Designing a nanobody against a winged helix-turn-helix protein

An isoleucine in a loop near the end of the chain is the most distinctive residue of this site, offering a branched, oily side chain among glycines and charged neighbours. The target is a winged helix-turn-helix domain-containing protein, and the binder is a nanobody of 121 residues. Every structure and every effect on binding described here comes from computation, not experiment.

Target sequence: MNQKQTQCKQIVDYIRNKGCITSLEAYQNLKVTQLAARITDLEGRGFVFAKPKYKVGNCKNPVAHYSIAKSGIEP

Starting nanobody: EVKLVESGGGLVQPGGSLRLSCAASGRDYDFLFMGWYRQTPGKQRDLVAGILINGYIGYGDSVKGRFTISRDNTKNTVYLQMNSLKPEDTAVYYCAALVRSRRTGERDRYWGQGTQVTVSS

Here is the predicted structure of the unmutated complex.
Amino acid sequence: MNQKQTQCKQIVDYIRNKGCITSLEAYQNLKVTQLAARITDLEGRGFVFAKPKYKVGNCKNPVAHYSIAKSGIEP
Amino acid sequence: EVKLVESGGGLVQPGGSLRLSCAASGRDYDFLFMGWYRQTPGKQRDLVAGILINGYIGYGDSVKGRFTISRDNTKNTVYLQMNSLKPEDTAVYYCAALVRSRRTGERDRYWGQGTQVTVSS
């Protein structure tokens, strides 16, 4: 119902379909600008995330990829 | 610091019932989430049931209609009533909590030691 719950559902669905999500993917594909905040909301529902980092393209800094290690209560 | 103590596990025949309890110790914490996960050898812990601080409740698909989670806020205790037990419910059941310190605002996750539930003829 509320925007934050809807964004959490979109993120979970995205991760289950694609395997993981980055902040850029959340912005570009889901119009979610604050991925870390939504991950914190999902943790409050009992979700546990893995956050490995990879380099993307010529970027010097690794980019965090969130994946679901354990599901919680569905948003 | 929070400590979670599970009780109520055991051996039961198919179709039977068990009630699990998880008592949480600790002062000056908000319990954002409390719930139960279960684990069989070689698999990850799966959500069985959880209850949020606002009272919203969720269940894993395989237990809907058979298991009921409840909470006694006066005791910081959650219960899992497990009815119509099947051999597939055999697992170690872990209580889990995500808490937030009222003193610092920091969030921490805690797990109990686990209690064995065995459903067998």
């Amino acid at each position: 119902m509320n925007q934050k719950q809807t964004q959490c559902k979109q993120i979970v669905d995205y991760i289950r379909n694609k395997g993981c999500i980055t902040s850029l993917e959340a912005y570009q594909n889901l119009k979610v600008t604050q991925l870390a905040a939504r991950i914190t909301d999902l943790e409050g529902r009992g979700f546990v995330f893995a956050k490995p980092k990879y380099k993307v393209g010529n970027c010097k800094n690794p980019v965090a990829h969130y994946s679901i290690a354990k599901s919680g209560i569905e948003p | 610091e929070v400590k979670l103590v599970e009780s109520g596990g055991g051996l039961v025949q198919p179709g039977g019932s068990l009630r699990l309890s998880c008592a949480a110790s600790g002062r000056d914490y908000d319990f954002l989430f409390m719930g139960w996960y279960r684990q069989t050898p070689g698999k990850q812990r799966d959500l069985v049931a959880g209850i949020l601080i606002n009272g919203y409740i969720g269940y894993g698909d395989s237990v809907k209609g058979r298991f009921t989670i409840s909470r006694d806020n006066t005791k910081n205790t959650v219960y899992l009533q497990m009815n119509s037990l099947k051999p597939e419910d055999t697992a170690v059941y872990y209580c889990a909590a995500l808490v937030r310190s009222r003193r610092t605002g920091e969030r921490d996750r805690y797990w109990g030691q686990g209690t064995q539930v065995t459903v067998s003829s």

Residues are numbered sequentially along each chain, not by an antibody scheme. The target site comprises a helix (Thr40, Glu43, Gly44, Arg45), loops (Gly46, Phe47, Ser71, Gly72 and that isoleucine, Ile73) and strands (Val48, Ala69, Lys70).

The starting nanobody uses its binding loops, CDR1 to CDR3, as well as its framework. Its Phe33, Leu47, Leu52 and Tyr56 gather around target Ile73, while CDR3 reaches target Thr40, Glu43 and Val48. Framework Tyr37 hydrogen-bonds to the backbone of target Gly46, and the nanobody's own Arg45 and Trp111 rest against target Lys70. All mutations below are in the nanobody.

1. Would Arg107→His likely compromise the nanobody's hold on the target? Result: Yes, the predicted hold is far weaker than that of the starting design. Arg107, in CDR3, hydrogen-bonds to the backbone of target Thr40, whereas the histidine candidate has no reliable bound arrangement. The shorter ring may be unable to reach the helix.

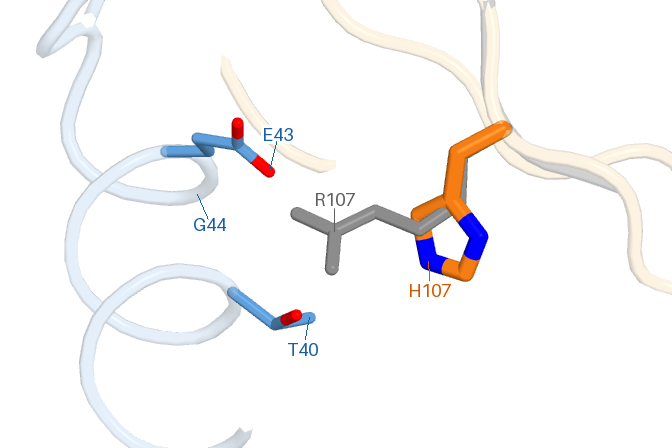
Arg107→His overlaid on the earlier pose, with the old side chain gray, the new one orange, and target Thr40, Glu43 and Gly44 blue. Here and below, any dashes link polar atoms that lie close in one sampled model; the discussion ignores those that don't recur across predictions.

2. If we introduce Arg109→Ile, should we expect the binder to improve? Result: No, expect a steep decline. Arg109, also in CDR3, lies against target Val48. Isoleucine might seem a natural partner for valine, but this candidate cannot be placed on the target with confidence, suggesting that arginine's length or charge matters.

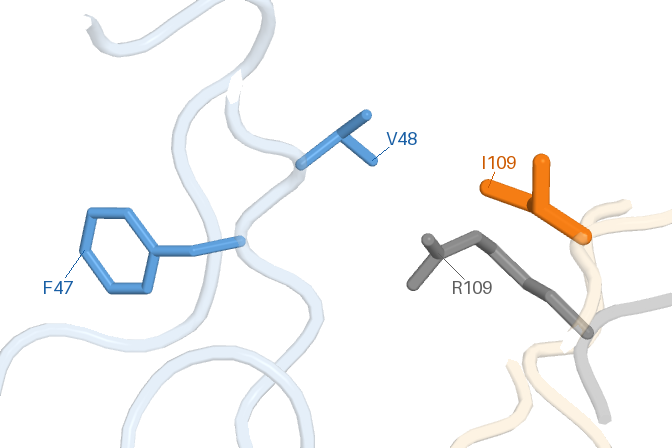
Arg109→Ile beside target Phe47 and Val48.

3. Is the Leu52→Trp candidate worse at binding than the best design so far? Result: Yes, it is predicted to be worse. Leu52 in CDR2 sits against target Arg45 and Ile73. With tryptophan the binding position becomes uncertain, perhaps because the double ring is too bulky for that space.

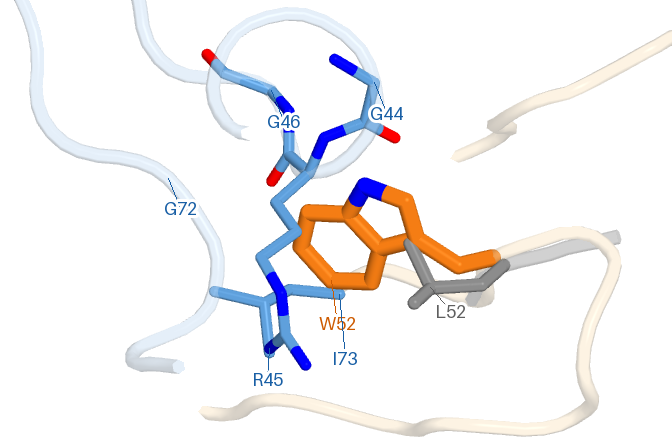
Leu52→Trp laid onto the earlier pose, near target Gly44, Arg45, Gly46, Gly72 and Ile73.

4. Would Arg107→Tyr disrupt binding to the target? Result: Yes, modelled binding is severely disrupted. Arginine reaches the backbone of target Thr40, but tyrosine yields no dependable complex. As with histidine, a rigid ring seems a poor substitute for a flexible, positively charged chain, even when it can donate a hydrogen bond.

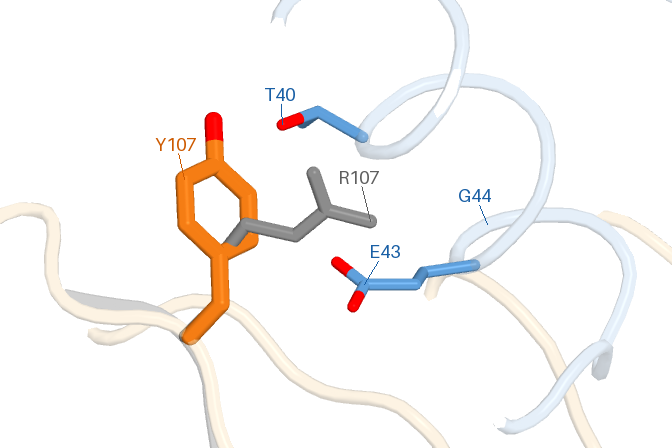
Arg107→Tyr superimposed on the earlier pose, with target Thr40, Glu43 and Gly44.

5. Should I prioritize Ile57→Thr when choosing which binders to make? Result: Yes, predicted binding rises, and the mutation is carried forward. Ile57 in CDR2 has no steady contact with the target, while the smaller, more polar threonine just grazes target Ile73. Elsewhere, nanobody Tyr37 gains a hydrogen bond to the backbone of target Ser71. The benefit may therefore be indirect, arising from a small change in how the nanobody sits.

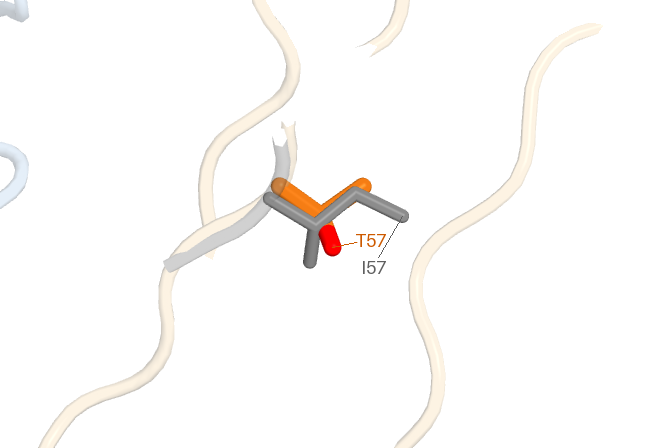
Ile57→Thr, with no target residue close enough to be drawn.

6. Is the Phe33→Leu candidate going to bind the target worse? Result: Yes, it is predicted to be far worse than the best design so far, which now carries Thr57. Phe33 in CDR1 spans target Arg45, Gly46 and Ile73. Leucine keeps the hydrophobic character but gives no trustworthy bound structure, so the broad, flat ring may be what counts.

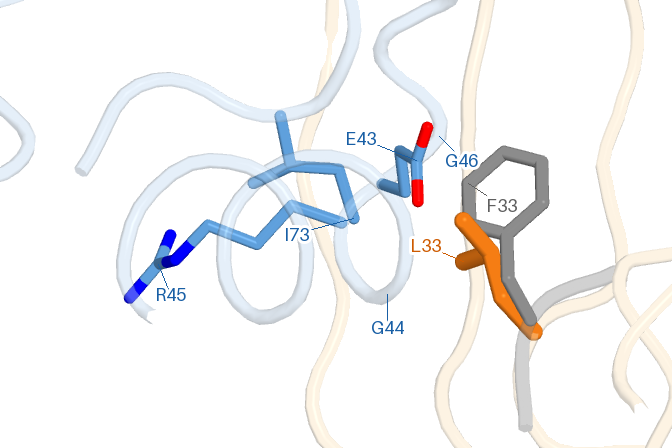
Phe33→Leu overlaid on the earlier pose, facing target Glu43 to Gly46 and Ile73.

7. Would Phe33→Ser likely compromise the nanobody's hold? Result: Yes, the hold is expected to loosen greatly. The ring that covers target Arg45, Gly46 and Ile73 gives way to a small polar group, and no convincing complex emerges. Serine probably leaves most of that surface uncovered.

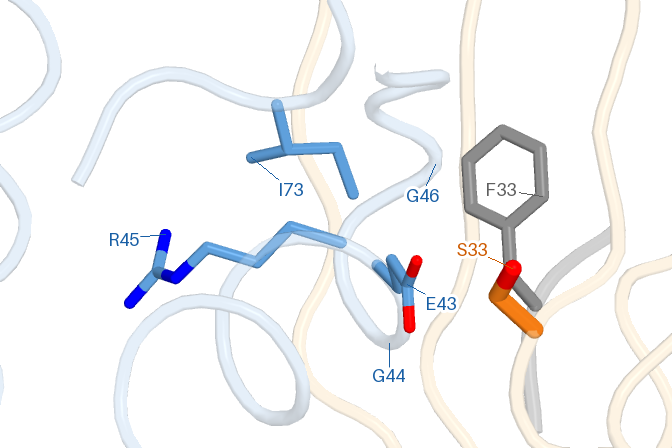
Phe33→Ser with target Glu43 to Gly46 and Ile73.

8. If we introduce Leu52→Asp, should we expect the binder to improve? Result: No, expect no meaningful change, and leucine stays. In the best design so far Leu52 presses against target Ile73, whereas aspartate only brushes Ile73 and Gly44. Nanobody Tyr37 loses its bond to target Ser71 and nanobody Leu47 leaves Ile73, but nanobody Leu98 settles against target Glu43. These gains and losses may roughly cancel.

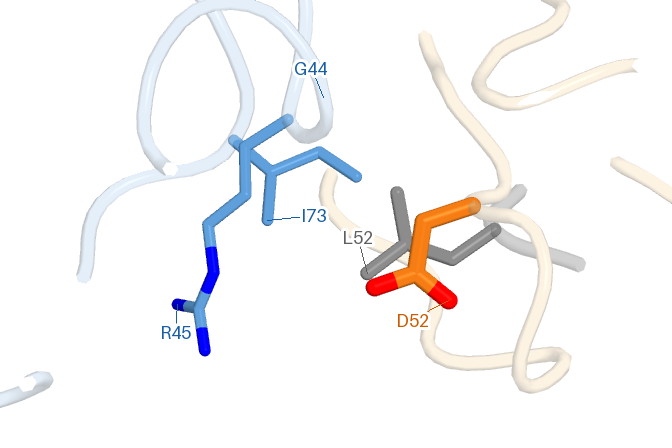
Leu52→Asp near target Gly44, Arg45 and Ile73.

9. Is the Arg109→Leu candidate worse at binding than the best design so far? Result: Yes, far worse by prediction. Arginine rests on target Val48, while the leucine candidate finds no well-defined position. Together with isoleucine, this suggests that a shorter hydrophobic chain is insufficient here, however it branches.

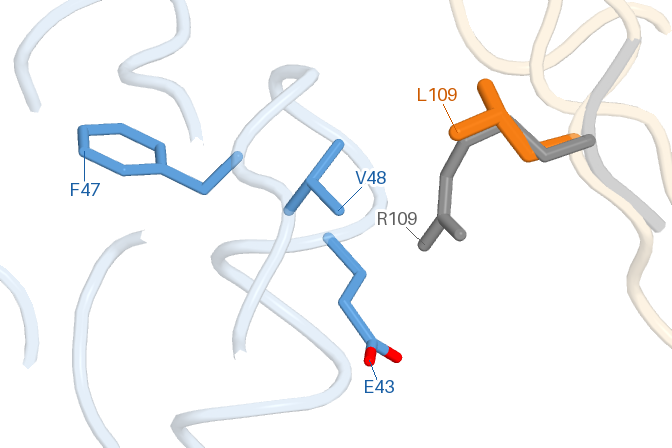
Arg109→Leu alongside target Glu43, Phe47 and Val48.

10. Would Phe33→Val disrupt binding to the target? Result: Yes, computed binding drops sharply. The valine complex is too uncertain for its contacts to be read. Valine is short and branches next to the backbone, so it probably cannot stretch from target Arg45 and Gly46 to Ile73 as phenylalanine does.

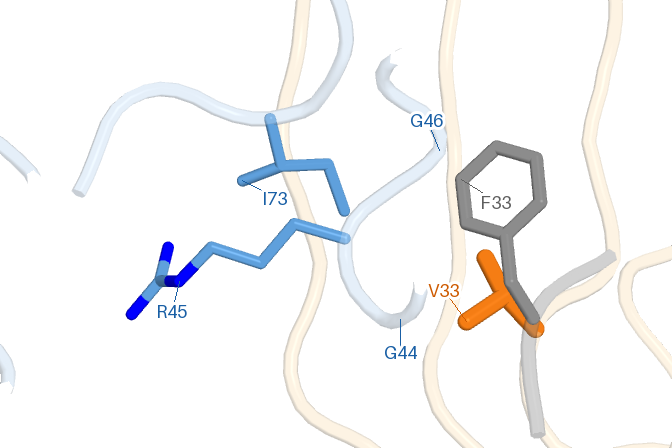
Phe33→Val laid onto the earlier pose, with target Gly44, Arg45, Gly46 and Ile73.

11. Should I prioritize Ile51→Leu when choosing which binders to make? Result: No, deprioritize it, as predicted binding falls. Either side chain at this CDR2 position makes only glancing contact with target Ile73, but with leucine the bond from nanobody Tyr37 to the backbone of target Ser71 disappears. Isoleucine's shape may help support the binding face from behind.

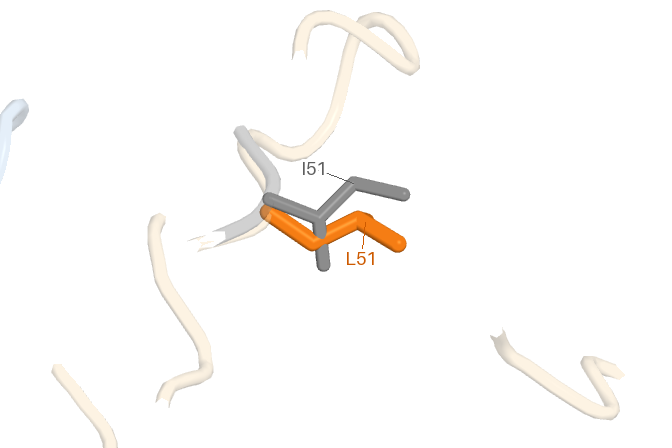
Ile51→Leu, with no target residue near enough to appear.

12. Is the Gly50→Asn candidate going to bind the target worse? Result: Yes, it is expected to bind much worse. Gly50 in CDR2 lightly touches target Ile73, and with asparagine the nanobody has no clear placement. Glycine's lack of a side chain plausibly leaves room for the target loop.

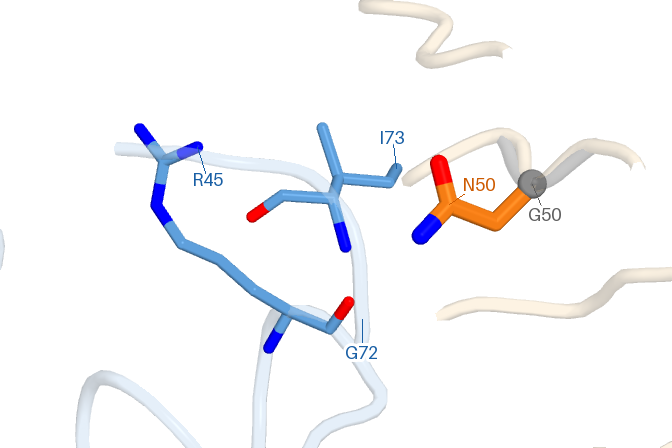
Gly50→Asn superimposed on the earlier pose, near target Arg45, Gly72 and Ile73.

13. Would Leu32→Ile likely compromise the nanobody's hold? Result: Unlikely; the hold is predicted to tighten, and Ile32 joins Thr57 in the best design so far. Leu32 in CDR1 only skims target Gly44, whereas isoleucine packs against it. Glycine leaves the helix backbone exposed, and moving the side chain's branch point appears to give a closer fit there without adding size.

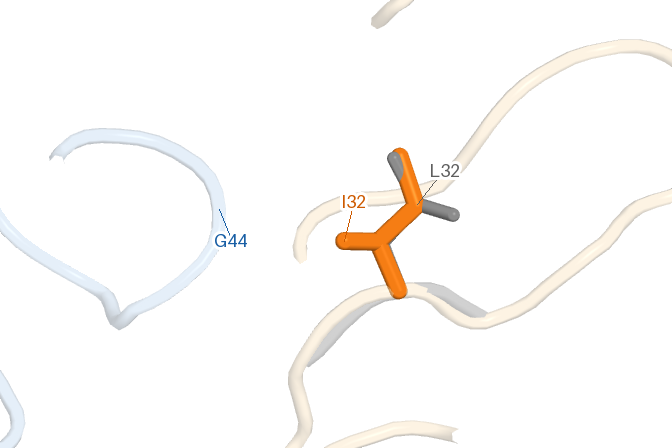
Leu32→Ile next to target Gly44.

14. If we introduce Leu98→Ala, should we expect the binder to improve? Result: Yes, improvement is expected, and Ala98 is kept along with Ile32 and Thr57. Leu98 in CDR3 leans on target Glu43, while alanine makes only faint contact with Glu43 and Gly44. Nanobody Arg107 also trades its backbone hydrogen bond to target Thr40 for packing against that residue. Removing oily bulk beside a charged glutamate may let CDR3 settle more comfortably.

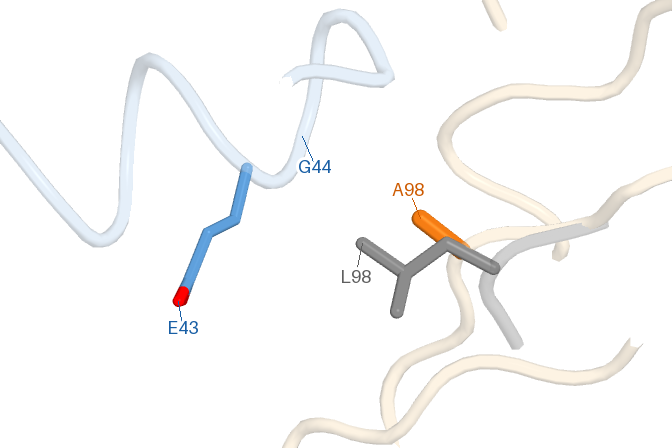
Leu98→Ala beside target Glu43 and Gly44.

15. Is the Gly58→Trp candidate worse at binding than the best design so far? Result: Yes, modelled binding is far worse. Gly58 in CDR2 lies just within reach of target Ile73, and tryptophan leaves no credible bound arrangement. As at position 50, an added side chain probably crowds the target loop.

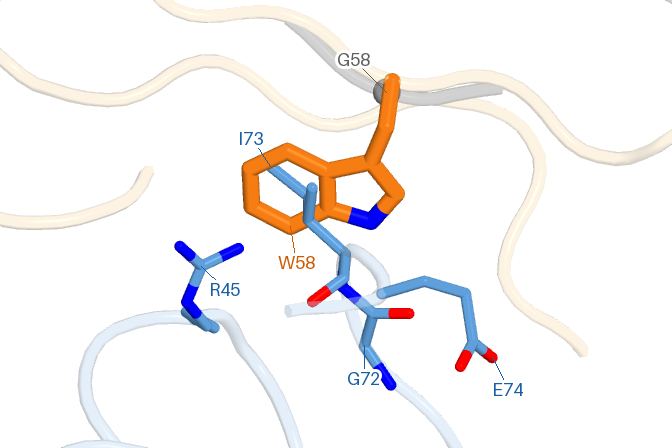
Gly58→Trp overlaid on the earlier pose, with target Arg45, Gly72, Ile73 and Glu74.

16. Would Leu52→Glu disrupt binding to the target? Result: Yes, predicted binding suffers badly. Like leucine in the best design so far, glutamate lies against target Arg45 and Ile73, and it adds a salt bridge to that arginine. The contacts do not explain the decline, and they show that a new salt bridge is no guarantee of a better design.

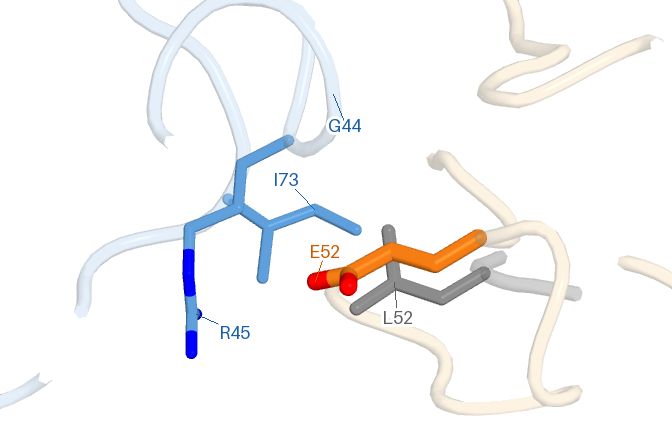
Leu52→Glu with target Gly44, Arg45 and Ile73.

17. Should I prioritize Leu52→Asn when choosing which binders to make? Result: No, computed binding falls a long way. Asparagine keeps leucine's contact with target Ile73 but loses the one with target Arg45, and nanobody Tyr56 comes off Ile73. The lost packing may contribute. Polarity alone is an incomplete explanation, since aspartate is tolerated in candidate 8, although that design lacks Ile32 and Ala98.

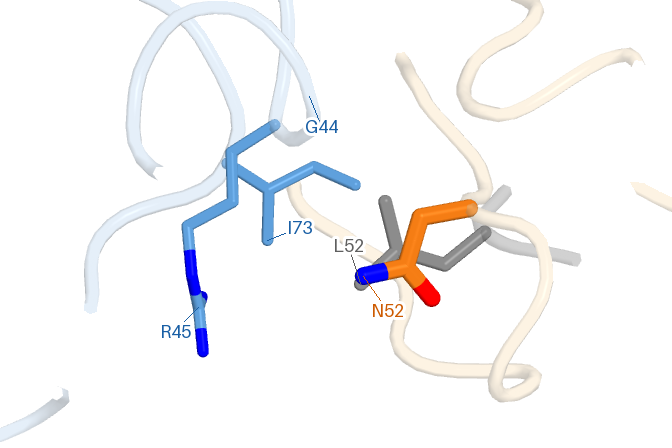
Leu52→Asn facing target Gly44, Arg45 and Ile73.

18. Is the Arg107→Thr candidate going to bind the target worse? Result: Yes, it is predicted to be much worse. Arg107 now rests against target Thr40, whereas threonine makes no lasting target contact. Nanobody Arg109 gains packing and a backbone hydrogen bond with target Gly46, apparently without making up the loss. With the histidine and tyrosine results, this points to a need for arginine's reach or charge.

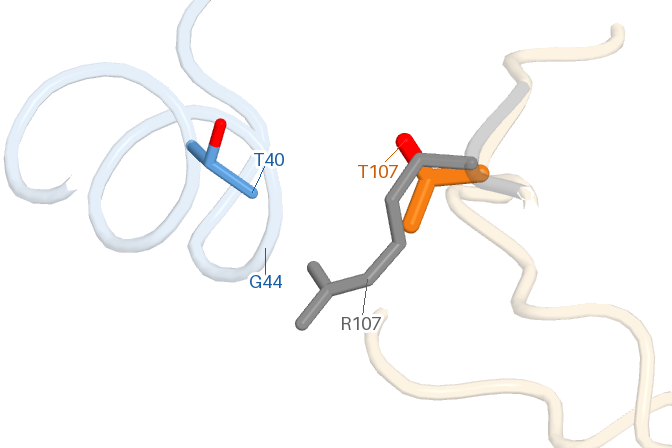
Arg107→Thr near target Thr40 and Gly44.

19. Would Phe33→Asp likely compromise the nanobody's hold? Result: Yes, a far weaker hold is predicted. Aspartate could in principle pair with target Arg45, but the candidate cannot be positioned reliably. A negative charge seems no replacement for a ring lying across target Arg45, Gly46 and Ile73.

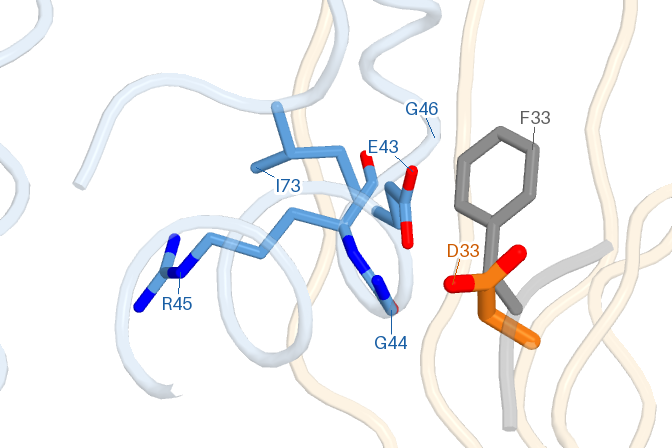
Phe33→Asp laid onto the earlier pose, with target Glu43 to Gly46 and Ile73.

The best design overall is candidate 14, which combines Leu32→Ile, Ile57→Thr and Leu98→Ala. Its predicted binding is far better than that of the starting nanobody, and its interface is modelled with moderate confidence.

Final nanobody: EVKLVESGGGLVQPGGSLRLSCAASGRDYDFIFMGWYRQTPGKQRDLVAGILINGYTGYGDSVKGRFTISRDNTKNTVYLQMNSLKPEDTAVYYCAAAVRSRRTGERDRYWGQGTQVTVSS

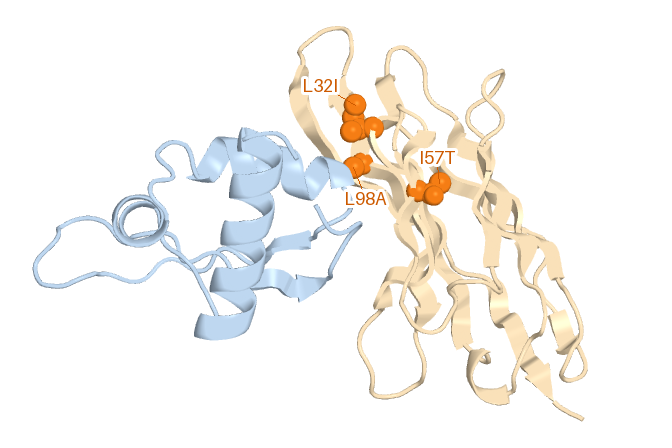
The whole final complex, with the target pale blue, the nanobody pale orange, and its Ile32, Thr57 and Ala98 side chains as orange spheres.

What does this target want from a binder? The predictions favor a hydrophobic cradle for target Ile73, built from nanobody Phe33, Leu52 and Tyr56, with Phe33 and Leu52 also meeting target Arg45. Phenylalanine far outperforms every replacement tried at 33, though none of those is aromatic. Leucine is the safest choice at 52, matched only by aspartate in an earlier design. Nearby, the predictions favor glycine at 50 and 58, isoleucine at 51 and threonine at 57.

Along the target's helix and the following strand, they favor Ile32 against target Gly44, a small alanine at 98 near target Glu43, and long, positive arginines at 107 and 109 against target Thr40 and Val48. The framework completes the modelled interface, although no mutation tests it: Tyr37 bonds to the backbone of target Gly46 and Ser71, Leu47 meets target Gly72, and nanobody Arg45 and Trp111 rest on target Lys70.

The predictions argue against removing the ring at 33, replacing either of those CDR3 arginines, filling the space at 50 or 58, or placing tryptophan, glutamate or asparagine at 52. They favor modest changes of shape and size beside the main contacts, with the side chains that make those contacts left in place.